# Nanobody replacements against a DUF4402 domain-containing protein

Target, a DUF4402 domain-containing protein: MSPSSWPSTEARRRRIFRLAFPLFLLLAFSPSGGQSISSSINMSFGSFSAGGGGTISLTAGGARTKTGGVLLTSQGALPAAAQFTLSGTPSANVVISLPLDGTTQLDDGSGHFMALNSFVSSPGPVGTLSGGGTLMLSVGATLTVGNLQAPGSYSGFFTVTINYE

Starting nanobody, numbered sequentially rather than by an antibody scheme: EVQLVESGGGLVQAGGSLGLSCSASGLDFSLNEMGWYRQAPGKQREFVARIINPRNTAYADTVKGRFTISRDNAKNTVYLQMNSLKPEDTAVYYCSSLTPENRRYWGQGTLVTVSS

Computed backbone of the complex, before any changes:
């Protein structure tokens, strides 16, 4: 009698997650006319395998790092910070408010979720519109990936608040 | 009350084409992500396509190049044009709407059957 086997053996189908769907900016804004925001690039964490779970951090410049057992891959979608163009009063200062931790998650439409936290921006927390009245805003964040996270297409919205000083 | 009503399902021969539409009410349509999912008998519901605007779309790998999602904000309607249909595309197709508050709503579904 030999009951002491610990096979970590499991016929596991490994899937490369493709999180190609980025977050959208919803603004709360006190405009004085002529102000707008447009999205030019959606946030994407690129391709990865959940592995044993962990995090993927995306800088405002679009660089991707990870913790834990997540396996980053280069196949498929490329990582990207969210990019937005603000239009408004030339040379004005604005305050950029990002989502608080614990308020944003991505959803695959089948009851599976991943949290999105530690938002960062460039510029931030204050930016200045150009003499032509524009400012490019780049936003990154940190994605929490569960152990055995279900493969799928995850999407969600996040809110950035822009106020003039 | 949010309502999503799909239409356009039916029987079609392999290699054929079919257009689906979904009319939305009770929500601020232009702000939402709209999408299509499908569920074949005995399988889990799977993502097919989503759209926020014409420059921000995504497709499942299995349908890229064959399916096209579009929307008409004036009509509160999202569309799925399905070309080069295969028997494995047979499923109930569900319209989905994701609000900026990250609330997801579903339609009742429309059946698409692709015969060989």
């Amino acid at each position: 009698m030999s009951p002491s086997s610990w096979p970590s053996t499991e016929a596991r189908r490994r899937r490369i997650f493709r999180l190609a769907f980025p977050l959208f900016l919803l603004l709360a804004f006190s405009p004085s006319g002529g102000q707008s925001i447009s999205s030019s690039i959606n946030m994407s964490f690129g391709s990865f395998s959940a592995g044993g779970g962990g995090t993927i951090s995306l800088t405002a410049g679009g660089a991707r790092t990870k913790t834990g057992g997540v396996l980053l891959t280069s196949q498929g979608a490329l990582p990207a910070a969210a990019q937005f163009t603000l239009s408004g009063t030339p040379s004005a200062n604005v305050v950029i408010s990002l989502p608080l931790d614990g308020t944003t998650q991505l959803d695959d439409g089948s009851g599976h979720f991943m949290a999105l936290n530690s938002f960062v921006s460039s510029p931030g927390p204050v930016g200045t519109l150009s003499g032509g009245g524009t400012l490019m805003l780049s936003v990154g964040a940190t994605l929490t990936v569960g152990n055995l996270q279900a493969p799928g297409s995850y999407s969600g919205f996040f809110t950035v608040t822009i106020n003039y000083e | 009350e949010v309502q999503l009503v799909e239409s356009g399902g039916g029987l079609v021969q392999a290699g054929g084409s079919l257009g689906l539409s979904c009319s939305a009410s009770g929500l601020d349509f232009s702000l939402n992500e709209m999408g299509w999912y499908r569920q074949a008998p005995g399988k889990q519901r799977e993502f097919v396509a989503r759209i926020i605007n014409p420059r921000n779309t995504a497709y499942a790998d299995t349908v890229k190049g064959r399916f096209t999602i579009s929307r008409d904000n004036a009509k509160n309607t999202v569309y799925l044009q399905m070309n080069s249909l295969k028997p494995e595309d047979t499923a109930v197709y569900y319209c989905s709407s994701l609000t900026p508050e990250n609330r997801r709503y579903w339609g009742q579904g429309t059946l698409v059957t692709v015969s060989s």

All structures and binding changes here are computed predictions, not measurements.

## Glu33 to Leu

The binder's Glu33, in CDR1, hydrogen-bonds to target Ser155 and rests against Phe157. Logged Leu here. Predicted affinity: worsened.

Leu33 contacts target Pro22 and Phe157 but cannot make the hydrogen bond, which may matter in this background.

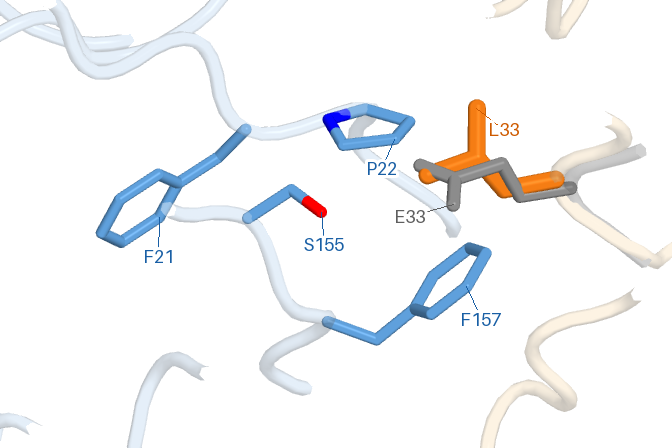
Glu33 to Leu, with the old side chain gray, the new one orange, and target residues including Pro22, Ser155 and Phe157 blue. Dashes in these pictures mark polar contacts in a single prediction; some don't hold up in repeat predictions, and the text doesn't count them.

## Pro100 to Trp

Pro100 in CDR3 grazes target Phe157. For the Trp variant, predicted affinity falls sharply relative to the baseline, still the starting design.

No reliable pose emerges. The bulky indole may not fit, or the loop may need proline's rigidity.

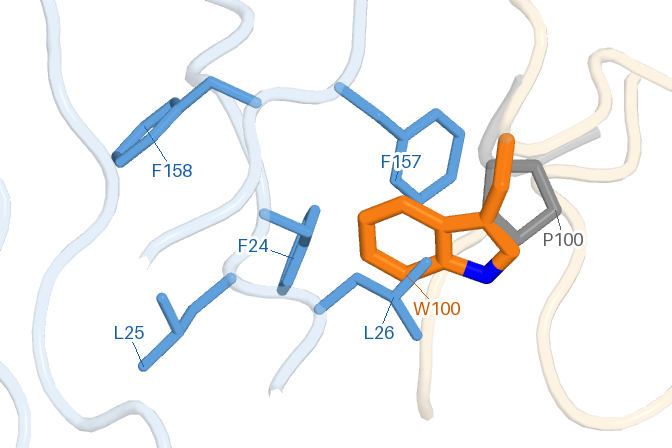
Pro100 to Trp, overlaid on the baseline pose near target Phe24, Leu26 and Phe157.

## Glu33 to Tyr, Ile52 to Asn

Glu33 bonds to target Ser155, while Ile52 in CDR2 brushes target Phe21. With Tyr and Asn in place, the modelled binder appears to underperform the baseline badly.

The complex is too uncertain to interpret, and neither replacement can be singled out.

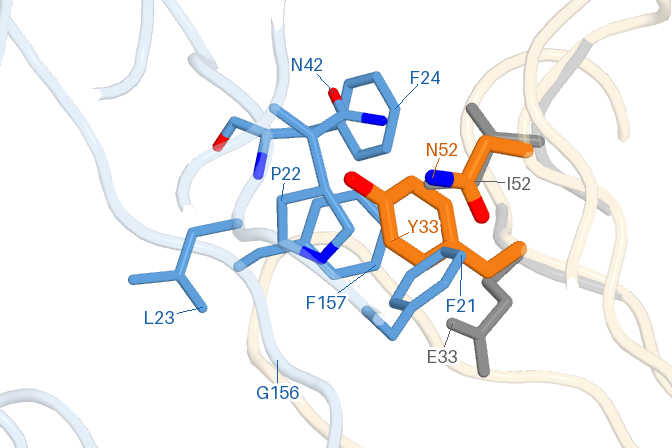
Glu33 to Tyr and Ile52 to Asn, overlaid on the baseline pose near target Phe21 and Phe157.

## Arg50 to Ile, Leu98 to Pro, Pro100 to Val

Arg50 in CDR2 hydrogen-bonds to target Ser153; in CDR3, Leu98 lies against target Phe157 and Pro100 skims it. In predicted binding, these replacements make the candidate far inferior to the baseline.

It has no dependable pose. Losing a hydrogen bond and relocating a proline could both contribute.

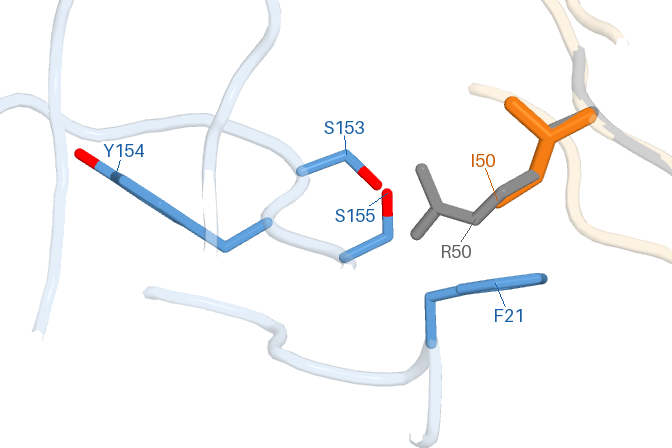
Arg50 to Ile, overlaid on the baseline pose near target Ser153 and Ser155.

## Ile52 to Leu, Ala58 to Asp

In CDR2, Ile52 brushes target Phe21 and Ala58 has no lasting contact. Logged Leu and Asp. Predicted affinity: improved. Both enter the baseline.

Leu52 settles against target Phe157, Asp58 just reaches target Ser153, and the binder's Arg50 gains a bond to that serine's backbone. Either better hydrophobic fit or the added bond could be responsible.

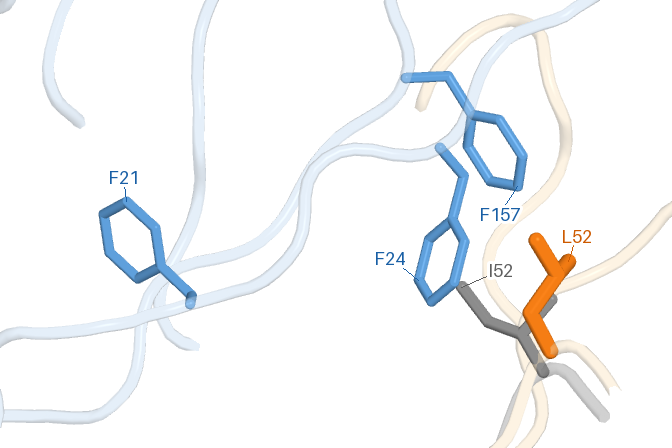
Ile52 to Leu beside target Phe21, Phe24 and Phe157.

## Asn102 to Val

Asn102 in CDR3 contacts target Gly156 and Phe157, hydrogen-bonding to the latter's backbone. For the Val variant, computed affinity drops far below the baseline.

No trustworthy pose remains. Valine's side chain cannot bond to the exposed backbone, a likely cause.

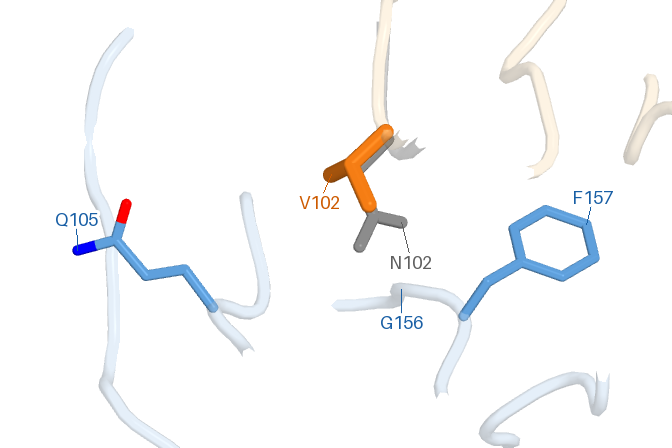
Asn102 to Val, overlaid on the baseline pose near target Gly156 and Phe157.

## Asn102 to Ser, Arg104 to Leu

Asn102 holds the target backbone, while CDR3's Arg104 forms a salt bridge with target Asp107 and touches Gly109. With Ser and Leu in place, the binder is predicted to trail the baseline widely.

Its placement is uncertain. Serine may be too short, and leucine cannot pair with a charge.

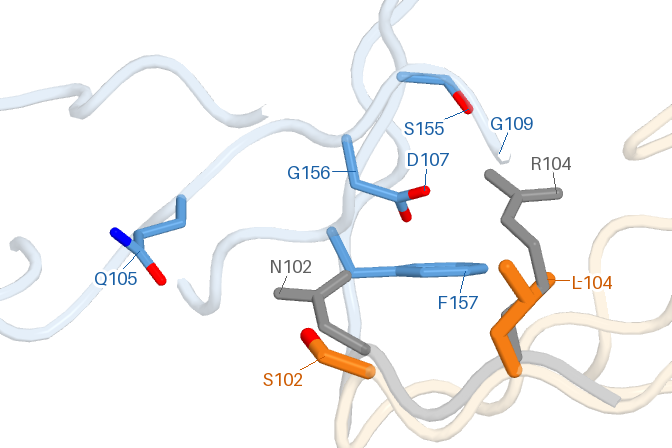
Asn102 to Ser and Arg104 to Leu, overlaid on the baseline pose near target Asp107 and Phe157.

## Leu31 to Tyr, Leu52 to Arg, Thr99 to Asn

Leu52 presses on target Phe157, which Leu31 (CDR1) and Thr99 (CDR3) only graze. In modelled binding, the replacements leave the candidate about on par with the baseline, and none is kept.

Tyr31 and Asn99 stay peripheral. Arg52 retains target Phe157 and bonds to Ser155 and the Gly156 backbone. However, the pose shifts and binder Asp61 loses its salt bridge to target Arg18, possibly cancelling those gains.

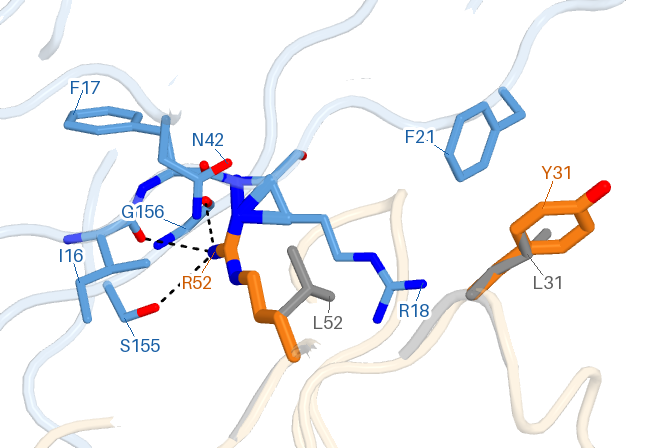
Leu52 to Arg and Leu31 to Tyr near target Phe21, Ser155 and Gly156, with the old binder overlaid on the new pose.

## Glu33 to Met, Pro100 to Phe, Glu101 to Ile

Glu33 bonds to target Ser155, Pro100 skims target Phe157, and CDR3's Glu101 has no steady partner. Logged all three replacements. Expected affinity: worsened.

Met33 and Phe100 both meet target Phe157 and reach Phe24 and Leu26 respectively, while Ile101 stays unengaged. The extra hydrophobic contact may not repay the lost hydrogen bond.

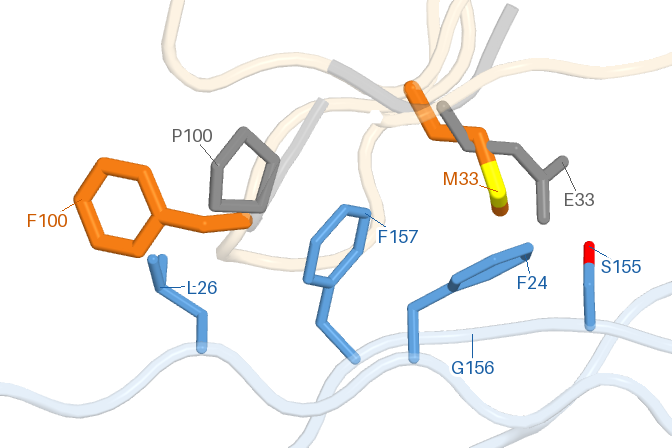
Glu33 to Met and Pro100 to Phe beside target Phe24, Leu26 and Phe157.

## Glu33 to Arg, Arg50 to Lys, Thr99 to Ser

Glu33 and Arg50 bond to target Ser155 and Ser153 respectively, and Thr99 grazes target Phe157. For this variant, predicted affinity falls steeply from the baseline.

No convincing pose forms. Arg33 may repel Lys50, since both positions face the same target stretch.

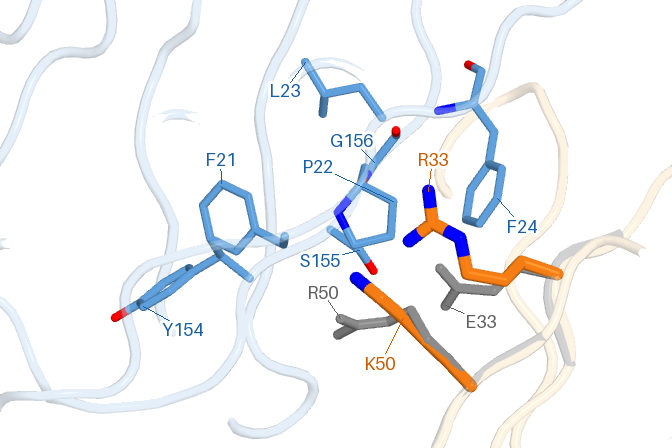
Arg50 to Lys and Glu33 to Arg, overlaid on the baseline pose near target Pro22 and Ser155.

## Arg50 to Lys

Arg50 bonds to target Ser153 through both its side chain and backbone, and leans on Ser155. With Lys alone in place, the modelled binder appears to outbind the baseline. It is carried forward.

Lys50 keeps both bonds, adds one to target Ser155 and contacts Pro22; binder Leu98 also reaches Ser155. The compact amine probably suits the two serines. The previous loss therefore seems to involve Arg33 or Ser99.

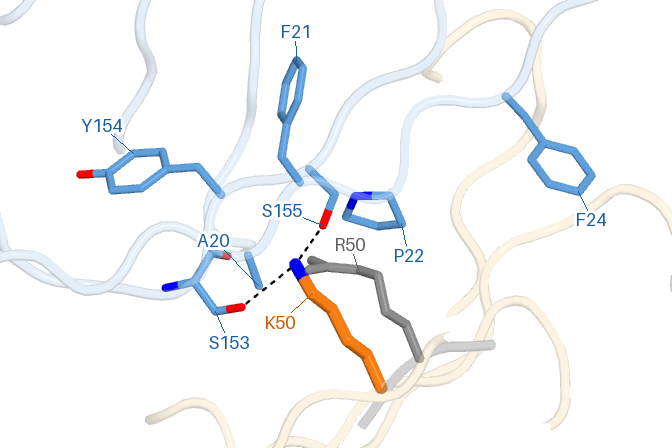
Arg50 to Lys beside target Pro22, Ser153 and Ser155.

## Glu33 to Leu, Asn56 to Asp, Tyr59 to Thr

Glu33 still engages target Ser155 and Phe157. In CDR2, Asn56 brushes target Asn42 and Tyr59 has no stable contact. In predicted binding, the replacements make the candidate superior to the baseline, and all are kept.

Leu33 contacts target Phe21 and Phe157, Asp56 meets target Phe21 and bonds to Asn42, and Thr59 stays unengaged. Binder Leu52, Leu98 and Pro100 lose some packing. Leu33 was unfavorable earlier; perhaps Lys50 now satisfies target Ser155 in the glutamate's stead, though the accompanying replacements could supply the gain.

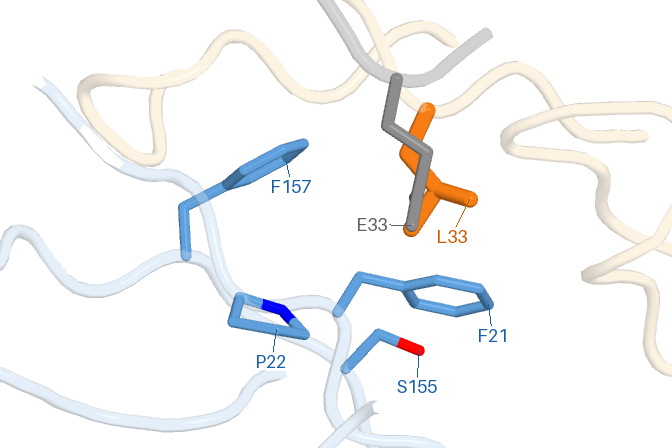
Glu33 to Leu beside target Phe21, Ser155 and Phe157.

## Asp56 to Leu, Thr99 to Tyr

Asp56 engages target Phe21 and Asn42, while Thr99 skims target Phe157. Logged Leu and Tyr. Predicted affinity: greatly worsened.

Leu56 touches target Asn42 without a hydrogen bond and leaves Phe21, while Tyr99 remains marginal. The lost bond is a plausible cause, but it is not isolated.

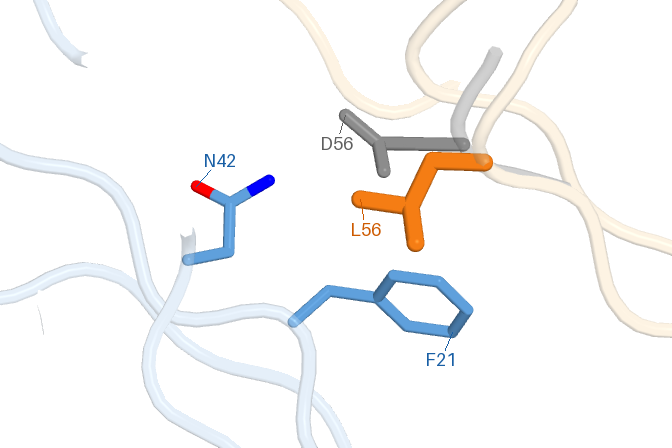
Asp56 to Leu beside target Phe21 and Asn42.

## Leu98 to Asn, Thr99 to Leu, Asn102 to Asp

Leu98 rests on target Phe157, Thr99 grazes it and Asn102 bonds to its backbone. For this variant, computed affinity falls far below the baseline.

The pose shifts, leaving Asn98 and Leu99 with glancing contacts and Asp102 with nothing steady. Losing hold of both the ring and backbone of target Phe157 probably outweighs packing gained elsewhere.

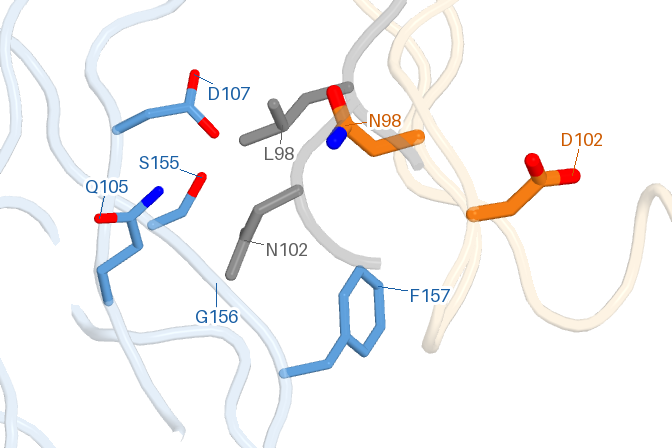
Leu98 to Asn and Asn102 to Asp beside target Asp107 and Phe157.

## Leu33 to Val, Asn102 to Phe, Arg104 to Thr

Leu33 contacts target Phe21 and Phe157, Asn102 bonds to the latter's backbone, and Arg104 pairs with target Asp107. With these replacements in place, the binder is predicted to underperform the baseline severely.

Val33 trades target Phe21 for Leu23, Phe102 meets target Gln105, Asp107 and Phe113, and Thr104 scarcely reaches Asp107. Framework Arg45 and Trp106 also lose contacts. New packing apparently cannot replace the backbone bond and salt bridge.

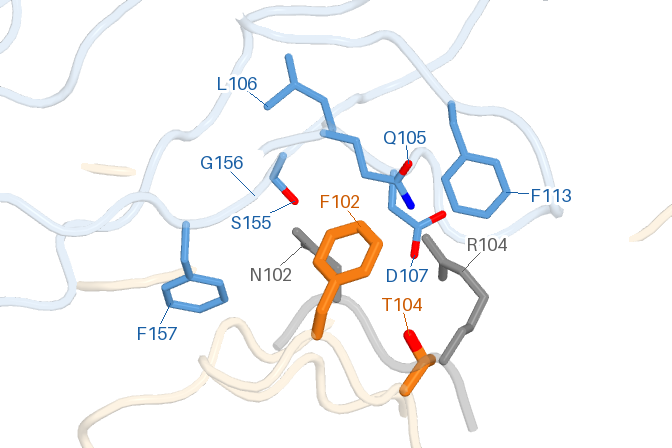
Asn102 to Phe and Arg104 to Thr beside target Gln105, Asp107 and Phe113.

## Final design and target preferences

The best design carries Leu33, Lys50, Leu52, Asp56, Asp58 and Thr59, and is predicted to bind far better than the start, with a confidently modelled interface.

Final sequence: EVQLVESGGGLVQAGGSLGLSCSASGLDFSLNLMGWYRQAPGKQREFVAKILNPRDTDTADTVKGRFTISRDNAKNTVYLQMNSLKPEDTAVYYCSSLTPENRRYWGQGTLVTVSS

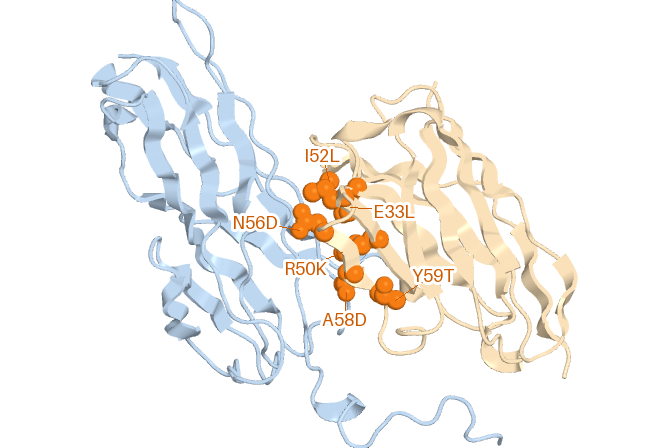
The final complex, with the target pale blue, the binder pale orange and replaced side chains as orange spheres.

The predictions favor binder leucines at 33, 52 and 98 around target Phe157, the first two also covering Phe21. Polar partners surround them: Lys50 for target Ser153 and Ser155, Asp58 for Ser153, and Asp56 for Asn42. In CDR3, they favor Asn102 on the target Phe157 backbone and Arg104 opposite Asp107, while framework Tyr37, Arg45 and Trp106 hold the target loop from Asp108 to Ser110.

They disfavor replacing Asn102, placing Trp at 100, or removing Glu33 without another partner for target Ser155. Losing Asp56, Leu98 or Arg104 also looks costly, though that evidence comes only from combined replacements.